# Side chains at the interface of a minibinder and a mycobacterial CbiX protein

The starting design is a three-helix minibinder of 65 residues, modelled against a CbiX family protein from Mycobacterium, possibly a single domain of it.

Target: MILAAAGTSNDRAHADLHTARTFLSTLTGSHVELAFAATGGPDVCTAVADARRMGARRVVVVSYLLAEGLFQERLRACGADLVTPPLGEHPGLARLIAGRFRGAIRRRLGSRRMQRMPN

Starting design: SDFYFERFLRASPSTQIRVLRIFREVMGDEEKWAEMVRDFIEYFELEGDTEKAEALKKFLAEATA

Co-folded model of the target and the binder:
Amino acid sequence: MILAAAGTSNDRAHADLHTARTFLSTLTGSHVELAFAATGGPDVCTAVADARRMGARRVVVVSYLLAEGLFQERLRACGADLVTPPLGEHPGLARLIAGRFRGAIRRRLGSRRMQRMPN
Amino acid sequence: SDFYFERFLRASPSTQIRVLRIFREVMGDEEKWAEMVRDFIEYFELEGDTEKAEALKKFLAEATA
């Protein structure tokens, strides 16, 4: 099983991906590899090819992408037997993420406005 | 974690609009949704990202027409 993300540039986001990897591994009883569609390594297509070389008969890619786009299309083109839809196709999860976005942008605006005020 | 949020800020305008359409469908509160879109517009204006700010302004105007 391959957990596929676009990539990440910070330590907290990286830790969240490893937490998701561990959680999936525990729930499925399967080994889960982390792979990346944009930045970071290993690349998803490389991870799929390696799994097949190691004798996997069925390769599943679990998308950790939020929405359809070029990266989701790349996941589907890597030769896996199954690629899950983006997380945004799950209405309950999408609603939770939307709530988090609303809170996060308000916090980011608060910080940005304070950086401007001293002038 | 704010993994999706940080990815969203760096995404293309077309990707951002696609995500915001999904959020509109699932939030069920048009006023909270529109407020969130205006908050993103203000953020991109403060960052000097005119392309994203203008794309979201056009999107919001069309969505609420």
């Amino acid at each position: 099983m391959i957990l596929a993300a676009a990539g990440t540039s910070n330590d907290r986001a990286h830790a969240d991906l490893h937490t998701a990897r561990t959680f999936l591994s525990t729930l499925t009883g399967s080994h889960v590899e982390l792979a990346f569609a944009a930045t970071g390594g290993p690349d998803v297509c490389t991870a799929v090819a390696d799994a097949r070389r190691m004798g996997a008969r069925r390769v599943v890619v679990v998308s950790y992408l939020l929405a359809e786009g070029l990266f989701q299309e790349r996941l589907r083109a890597c030769g896996a037997d199954l690629v899950t839809p983006p997380l945004g196709e799950h209405p309950g999860l999408a609603r939770l993420i939307a709530g988090r976005f609303r809170g996060a942008i308000r916090r980011r605006l608060g910080s940005r406005r304070m950086q401007r005020m001293p002038n | 974690s704010d993994f999706y949020f940080e990815r969203f800020l760096r995404a293309s305008p077309s990707t951002q609009i696609r995500v915001l359409r999904i959020f509109r469908e699932v939030m069920g509160d048009e006023e909270k949704w529109a407020e969130m879109v205006r908050d993103f517009i203000e953020y991109f204006e403060l960052e000097g990202d005119t392309e994203k700010a203008e794309a979201l302004k056009k999107f919001l105007a069309e969505a609420t027409a």

Every structure and binding outcome here comes from computational prediction, and none has been measured.

The binder lies along the target helix that carries F101 and I105, and reaches the neighbouring loop around target Y64 and L66. Its first helix presents F3, Y4, F5 and F8, its second I22, F23 and V26, and its third M36, F40 and Y43. Acidic binder residues form salt bridges with target arginines.

Each step makes a substitution in the template, meaning the best design so far, and is judged against it. Residues belong to the binder unless marked as the target's.

## Step 1: M36→Y

Problem: What does M36→Y, in the third helix, do to predicted binding?

Solution: It is expected to hurt. Methionine rests against target F101 and R102, whereas the tyrosine variant cannot be placed with confidence. A rigid ring may fit less easily here than a flexible chain. The template stays.

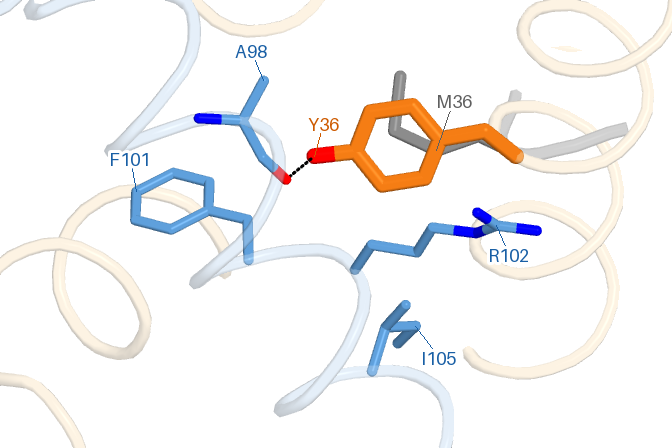
M36→Y beside target F101 and R102, with the old side chain gray, the new one orange and target residues blue. Throughout, dashed lines are the polar contacts of just the one model drawn; a bond that most other predictions lack is treated as absent in the text.

## Step 2: F5→R

Problem: How does the first helix take F5→R?

Solution: The substitution is expected to hurt badly. Phenylalanine covers target F101, A104, I105 and R108, and with arginine no reliable pose emerges. The likely cost is trading a hydrophobic ring for a positive charge beside a target arginine.

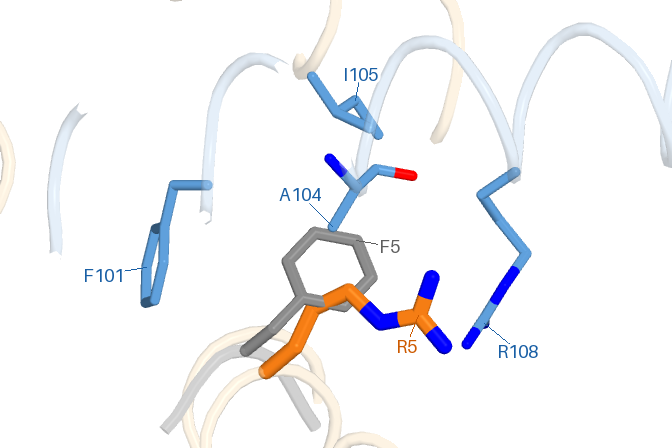
F5→R laid onto the earlier pose, with target F101, A104, I105 and R108.

## Step 3: D2→N

Problem: Does removing a charge with D2→N matter?

Solution: Predicted binding is about the same. The salt bridge to target R107 disappears, and asparagine only grazes target D16. That bridge apparently contributes little, and the template keeps D2.

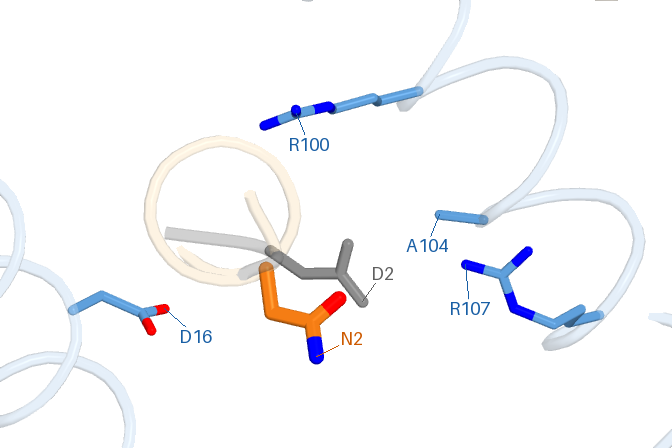
D2→N with target D16, R100 and R107.

## Step 4: F23→H

Problem: What follows from F23→H, in the second helix?

Solution: This is expected to help. Histidine keeps phenylalanine's contacts with target I97, A98 and F101 but leaves target L66, which F8 now meets. R18 reaches target A67 and forms a salt bridge with target E89, while some contacts elsewhere lapse. The smaller, more polar ring may let its neighbours settle better. This variant becomes the template.

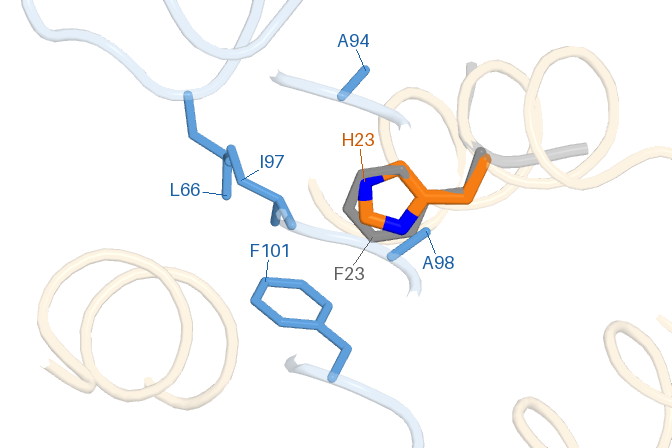
F23→H with target L66, I97, A98 and F101.

## Step 5: K32→D

Problem: What comes of reversing a third-helix charge with K32→D?

Solution: Essentially no change is predicted. Lysine sits near the like charge of target R102, and aspartate turns that encounter into a salt bridge. Water may screen the pair enough to blunt the benefit. K32 remains.

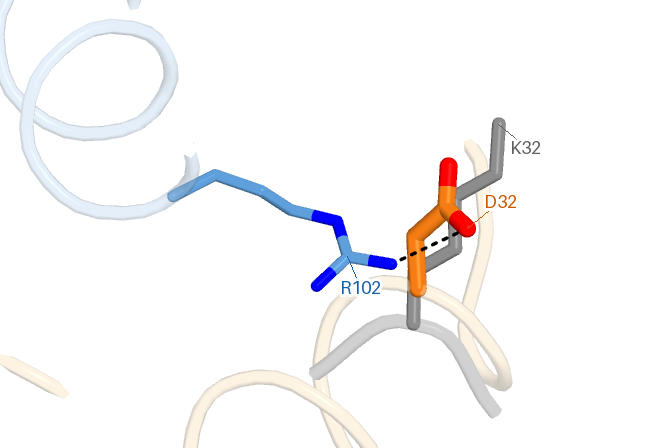
K32→D next to target R102.

## Step 6: L9→W

Problem: How does the design respond to L9→W, in the first helix?

Solution: Tryptophan is expected to hurt severely. Leucine only brushes target R108, yet the variant has no dependable pose. So light a contact does not explain the loss; perhaps the large ring disturbs the binder's own packing.

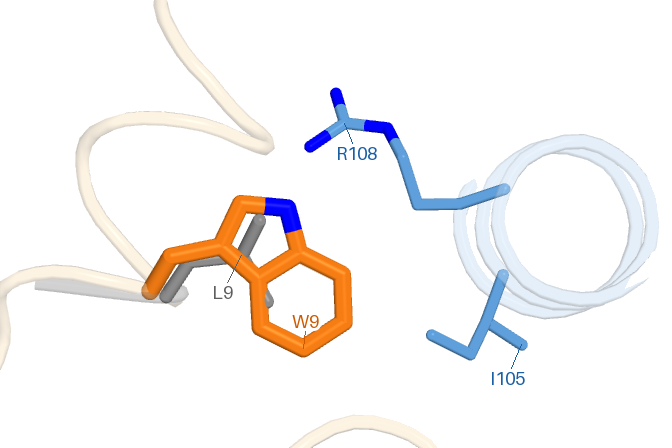
L9→W laid onto the earlier pose, near target I105 and R108.

## Step 7: H23→L

Problem: What happens when H23→L puts an aliphatic chain in the second helix?

Solution: Leucine is expected to hurt. The pose shifts: position 23 keeps target A98 and F101 but exchanges target I97 for the target's own F23. Binder F3 leaves target A13, L17 and Y64, while Y4 moves to target L24 and L27. Histidine's compact, polar ring seems to hold the original arrangement better, and it stays.

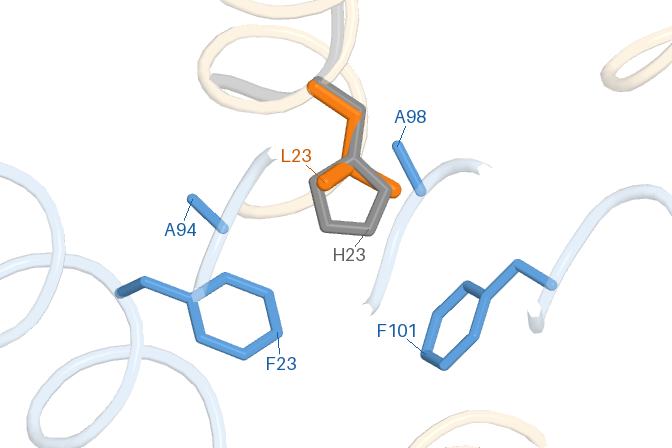
H23→L with the old binder laid onto the new pose, showing target F23, A98 and F101.

## Step 8: F3→T

Problem: What is the effect of F3→T, near the start of the chain?

Solution: It is expected to hurt greatly. Phenylalanine nestles among target A13, L17 and Y64, and with threonine the binder's position becomes uncertain. A short, polar side chain probably cannot fill that hydrophobic patch.

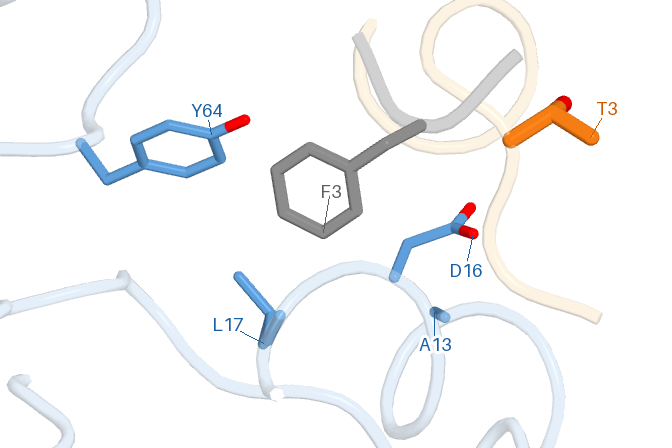
F3→T laid onto the earlier pose, with target A13, L17 and Y64.

## Step 9: F40→Y

Problem: How much difference does the added hydroxyl of F40→Y make?

Solution: This small addition is expected to hurt a great deal. Tyrosine keeps target I105, but trades packing against target F101 for a hydrogen bond to its backbone. That bond seems a poor return for lost nonpolar contact and a polar group that must shed water.

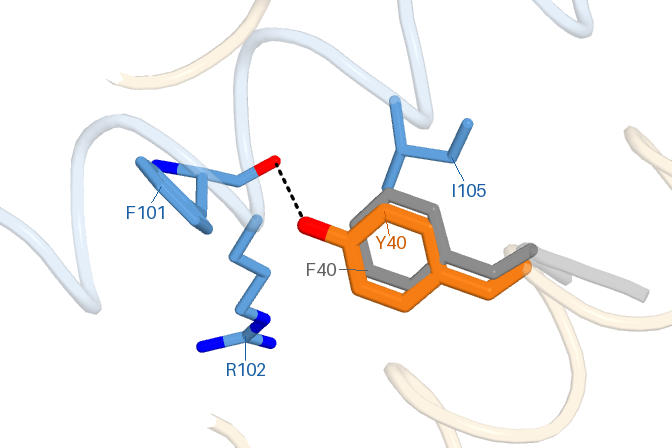
F40→Y with target F101, R102 and I105.

## Step 10: F40→L

Problem: And what about F40→L at the same position?

Solution: Leucine, too, is expected to hurt badly. Where phenylalanine lies against target F101 and I105, this variant yields no trustworthy placement. Taken with tyrosine, it suggests that the site needs both the ring's shape and its nonpolar character. F40 stays.

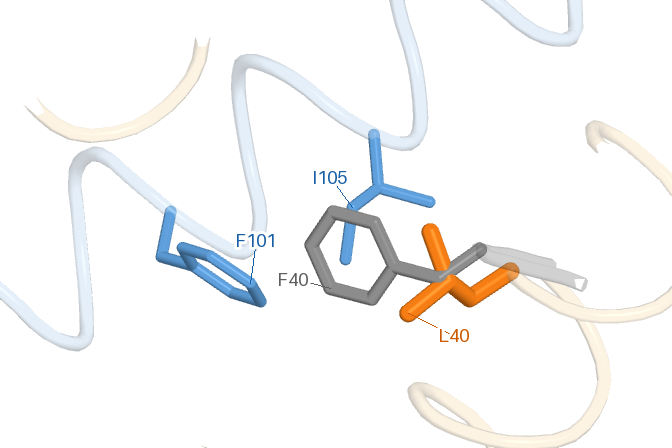
F40→L with target F101 and I105.

## Step 11: L9→F

Problem: How does L9→F, with a smaller ring than tryptophan, fare?

Solution: Again the substitution is expected to hurt severely. Leucine's glancing contact with target R108 gives way to an unresolved pose. Both aromatic replacements may crowd the binder's helices, though the interface contacts cannot show this.

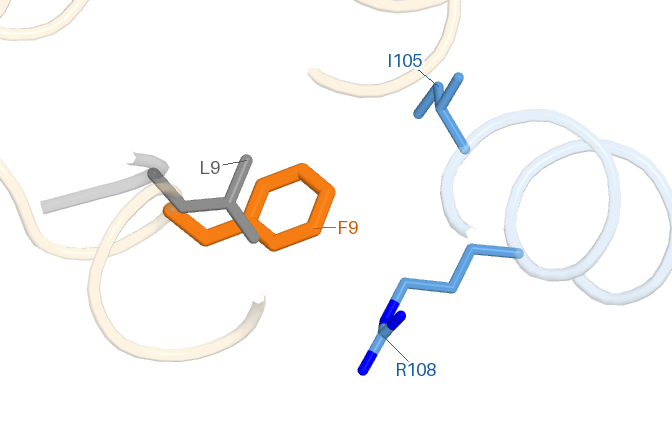
L9→F near target I105 and R108.

## Step 12: Y4→F

Problem: What does removing a first-helix hydroxyl with Y4→F do?

Solution: The removal is expected to help. The hydrogen bond to the backbone of target Y64 goes, but the ring still meets target Y64, L66, I97 and F101, and adds target L65. V19 loses target L66. This largely hydrophobic pocket plausibly prefers a wholly nonpolar ring. The new template carries F4 and H23.

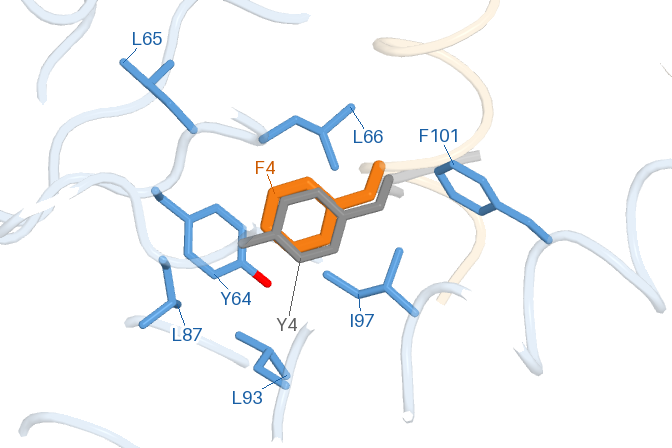
Y4→F among target Y64, L65, L66, I97 and F101.

## Step 13: I22→F

Problem: What results from enlarging a second-helix side chain with I22→F?

Solution: The ring is expected to hurt considerably. It keeps isoleucine's contact with target E89 and adds target H90 and A94, but F4 loses target I97 and V26 loses its packing against target R95. The extra bulk may push the binder out of its fit.

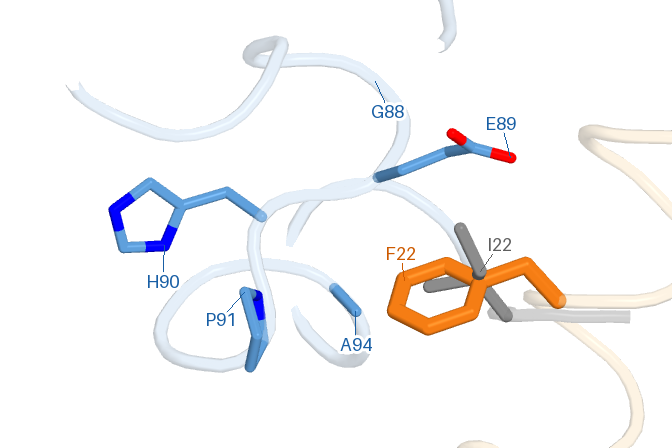
I22→F with target E89, H90 and A94.

## Step 14: Y43→E

Problem: How does Y43→E, an acid for a ring in the third helix, compare?

Solution: The prediction is about level. Glutamate still touches target I105 and R108, and replaces tyrosine's hydrogen bond to the latter with salt bridges to target R108 and R112. L46 loses its backbone hydrogen bond to target R112. Gains and losses may cancel, and Y43 is retained.

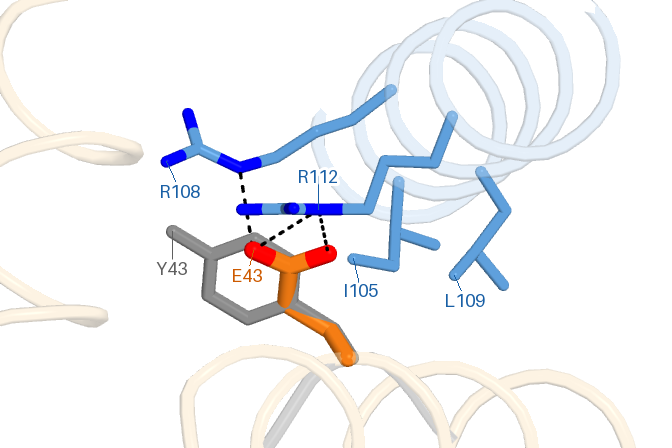
Y43→E with target I105, R108 and R112.

## Step 15: E25→K

Problem: What does the second-helix charge reversal E25→K bring?

Solution: It is expected to hurt. Neither side chain has a lasting target contact, and D39 even gains a salt bridge to target R106, so the contacts offer no explanation. Added positive charge may be unwelcome near so arginine-rich a surface.

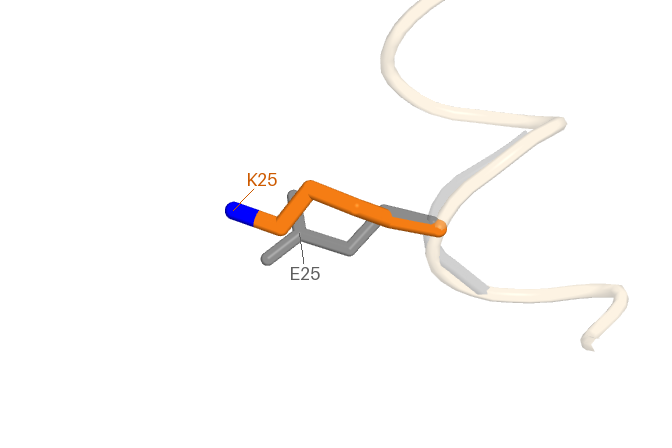
E25→K, with no target residue close enough to be drawn.

## Step 16: F4→V

Problem: What happens when F4→V shrinks a first-helix side chain?

Solution: Valine is expected to hurt sharply. It reaches only target F101, giving up target Y64, L65, L66 and I97, and F8 also loses target L66. Being nonpolar seems insufficient here without a ring's reach. F4 stays.

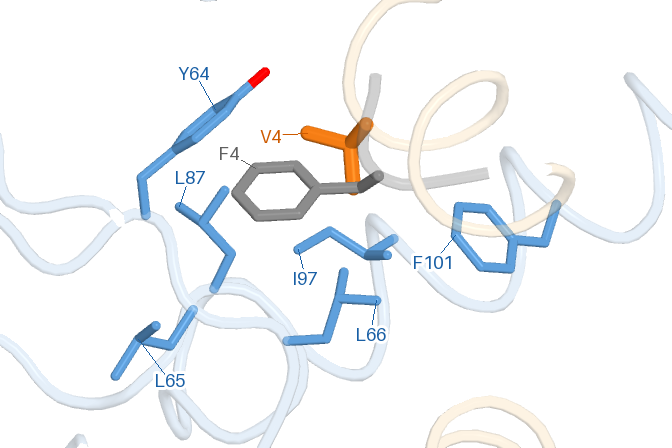
F4→V with target Y64, L66, I97 and F101.

## Step 17: S1→L

Problem: Does the very first residue matter, as tested by S1→L?

Solution: Leucine there is expected to hurt substantially. Serine's hydrogen bond to target D16 is replaced by contact with target R100, to which D2 also forms a salt bridge. Despite these new contacts, the small polar residue may position the chain's tip better.

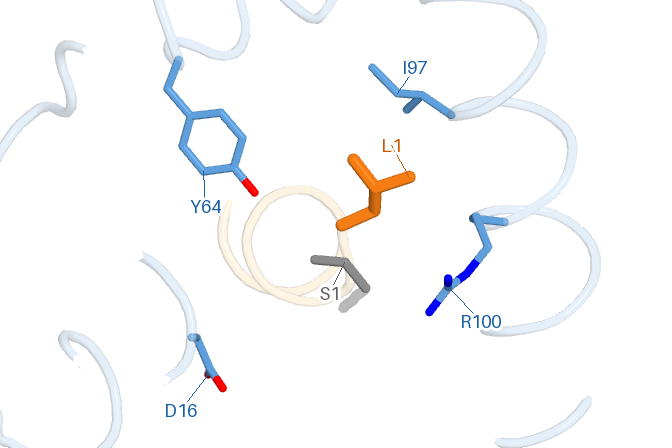
S1→L with target D16 and R100.

## Step 18: M36→F

Problem: What does M36→F, a ring without tyrosine's hydroxyl, do?

Solution: Like tyrosine, it is expected to hurt. Contacts with target F101 and R102 persist and D39 gains a salt bridge to target R106, so no lost contact accounts for the result. Both rings are consistent with a preference for methionine's flexibility.

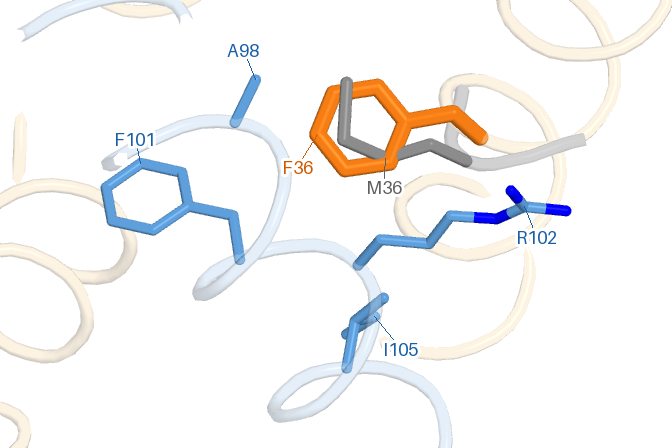
M36→F with target F101, R102 and I105.

## Step 19: I22→A

Problem: How does trimming the second helix with I22→A turn out?

Solution: Alanine is expected to hurt heavily. Contact with target E89 vanishes, R18 leaves target A67, and Y43 loses its hydrogen bond to target R108. Since phenylalanine also fares poorly, an intermediate size seems to suit this position. I22 remains.

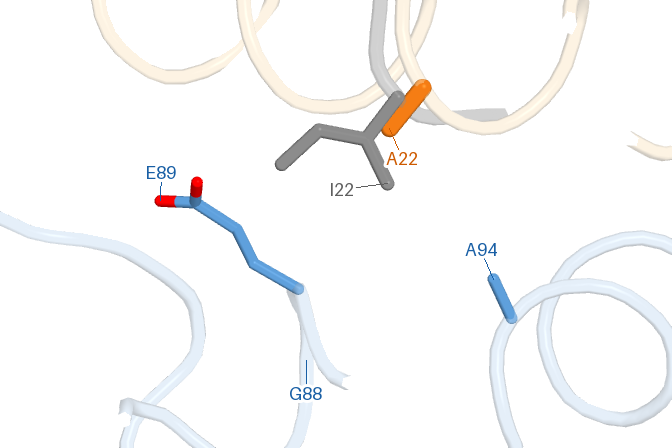
I22→A with target G88, E89 and A94.

## The final design

The best design overall carries Y4→F/F23→H. It is predicted to bind far better than the start, and its interface is modelled with confidence.

Final design: SDFFFERFLRASPSTQIRVLRIHREVMGDEEKWAEMVRDFIEYFELEGDTEKAEALKKFLAEATA

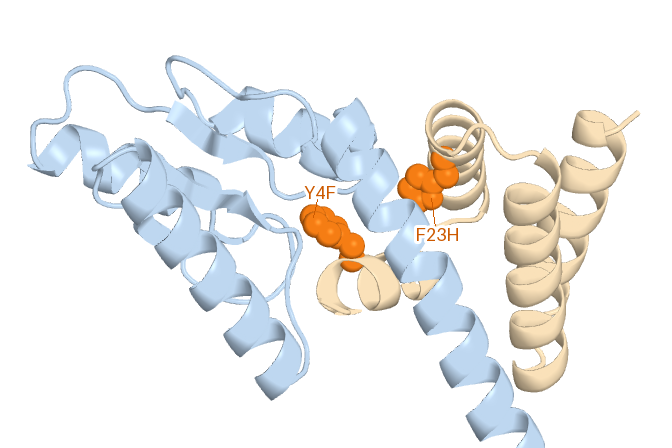
The final complex, with the target pale blue, the binder pale orange and the side chains that differ from the start as orange spheres.

## What this target wants from a binder

The predictions favor a hydrophobic core around target F101, extending to target Y64, L66, I97 and I105. Binder positions 3, 4, 5 and 40 carry it, and phenylalanine is the preferred residue tested at each. Avoid shrinking these rings, adding a hydroxyl at 4 or 40, or putting arginine at 5.

Around that core, fit appears to count for more than bulk. The predictions favor compact histidine at 23, flexible methionine at 36, medium-sized isoleucine at 22 and small, polar serine at 1. Avoid aromatic replacements at 9, 22 and 36.

The charged rim is more forgiving: salt bridges lost at 2 or gained at 32 and 43 leave predicted binding about unchanged. Even so, the predictions favor glutamate over lysine at 25, although neither steadily touches the target.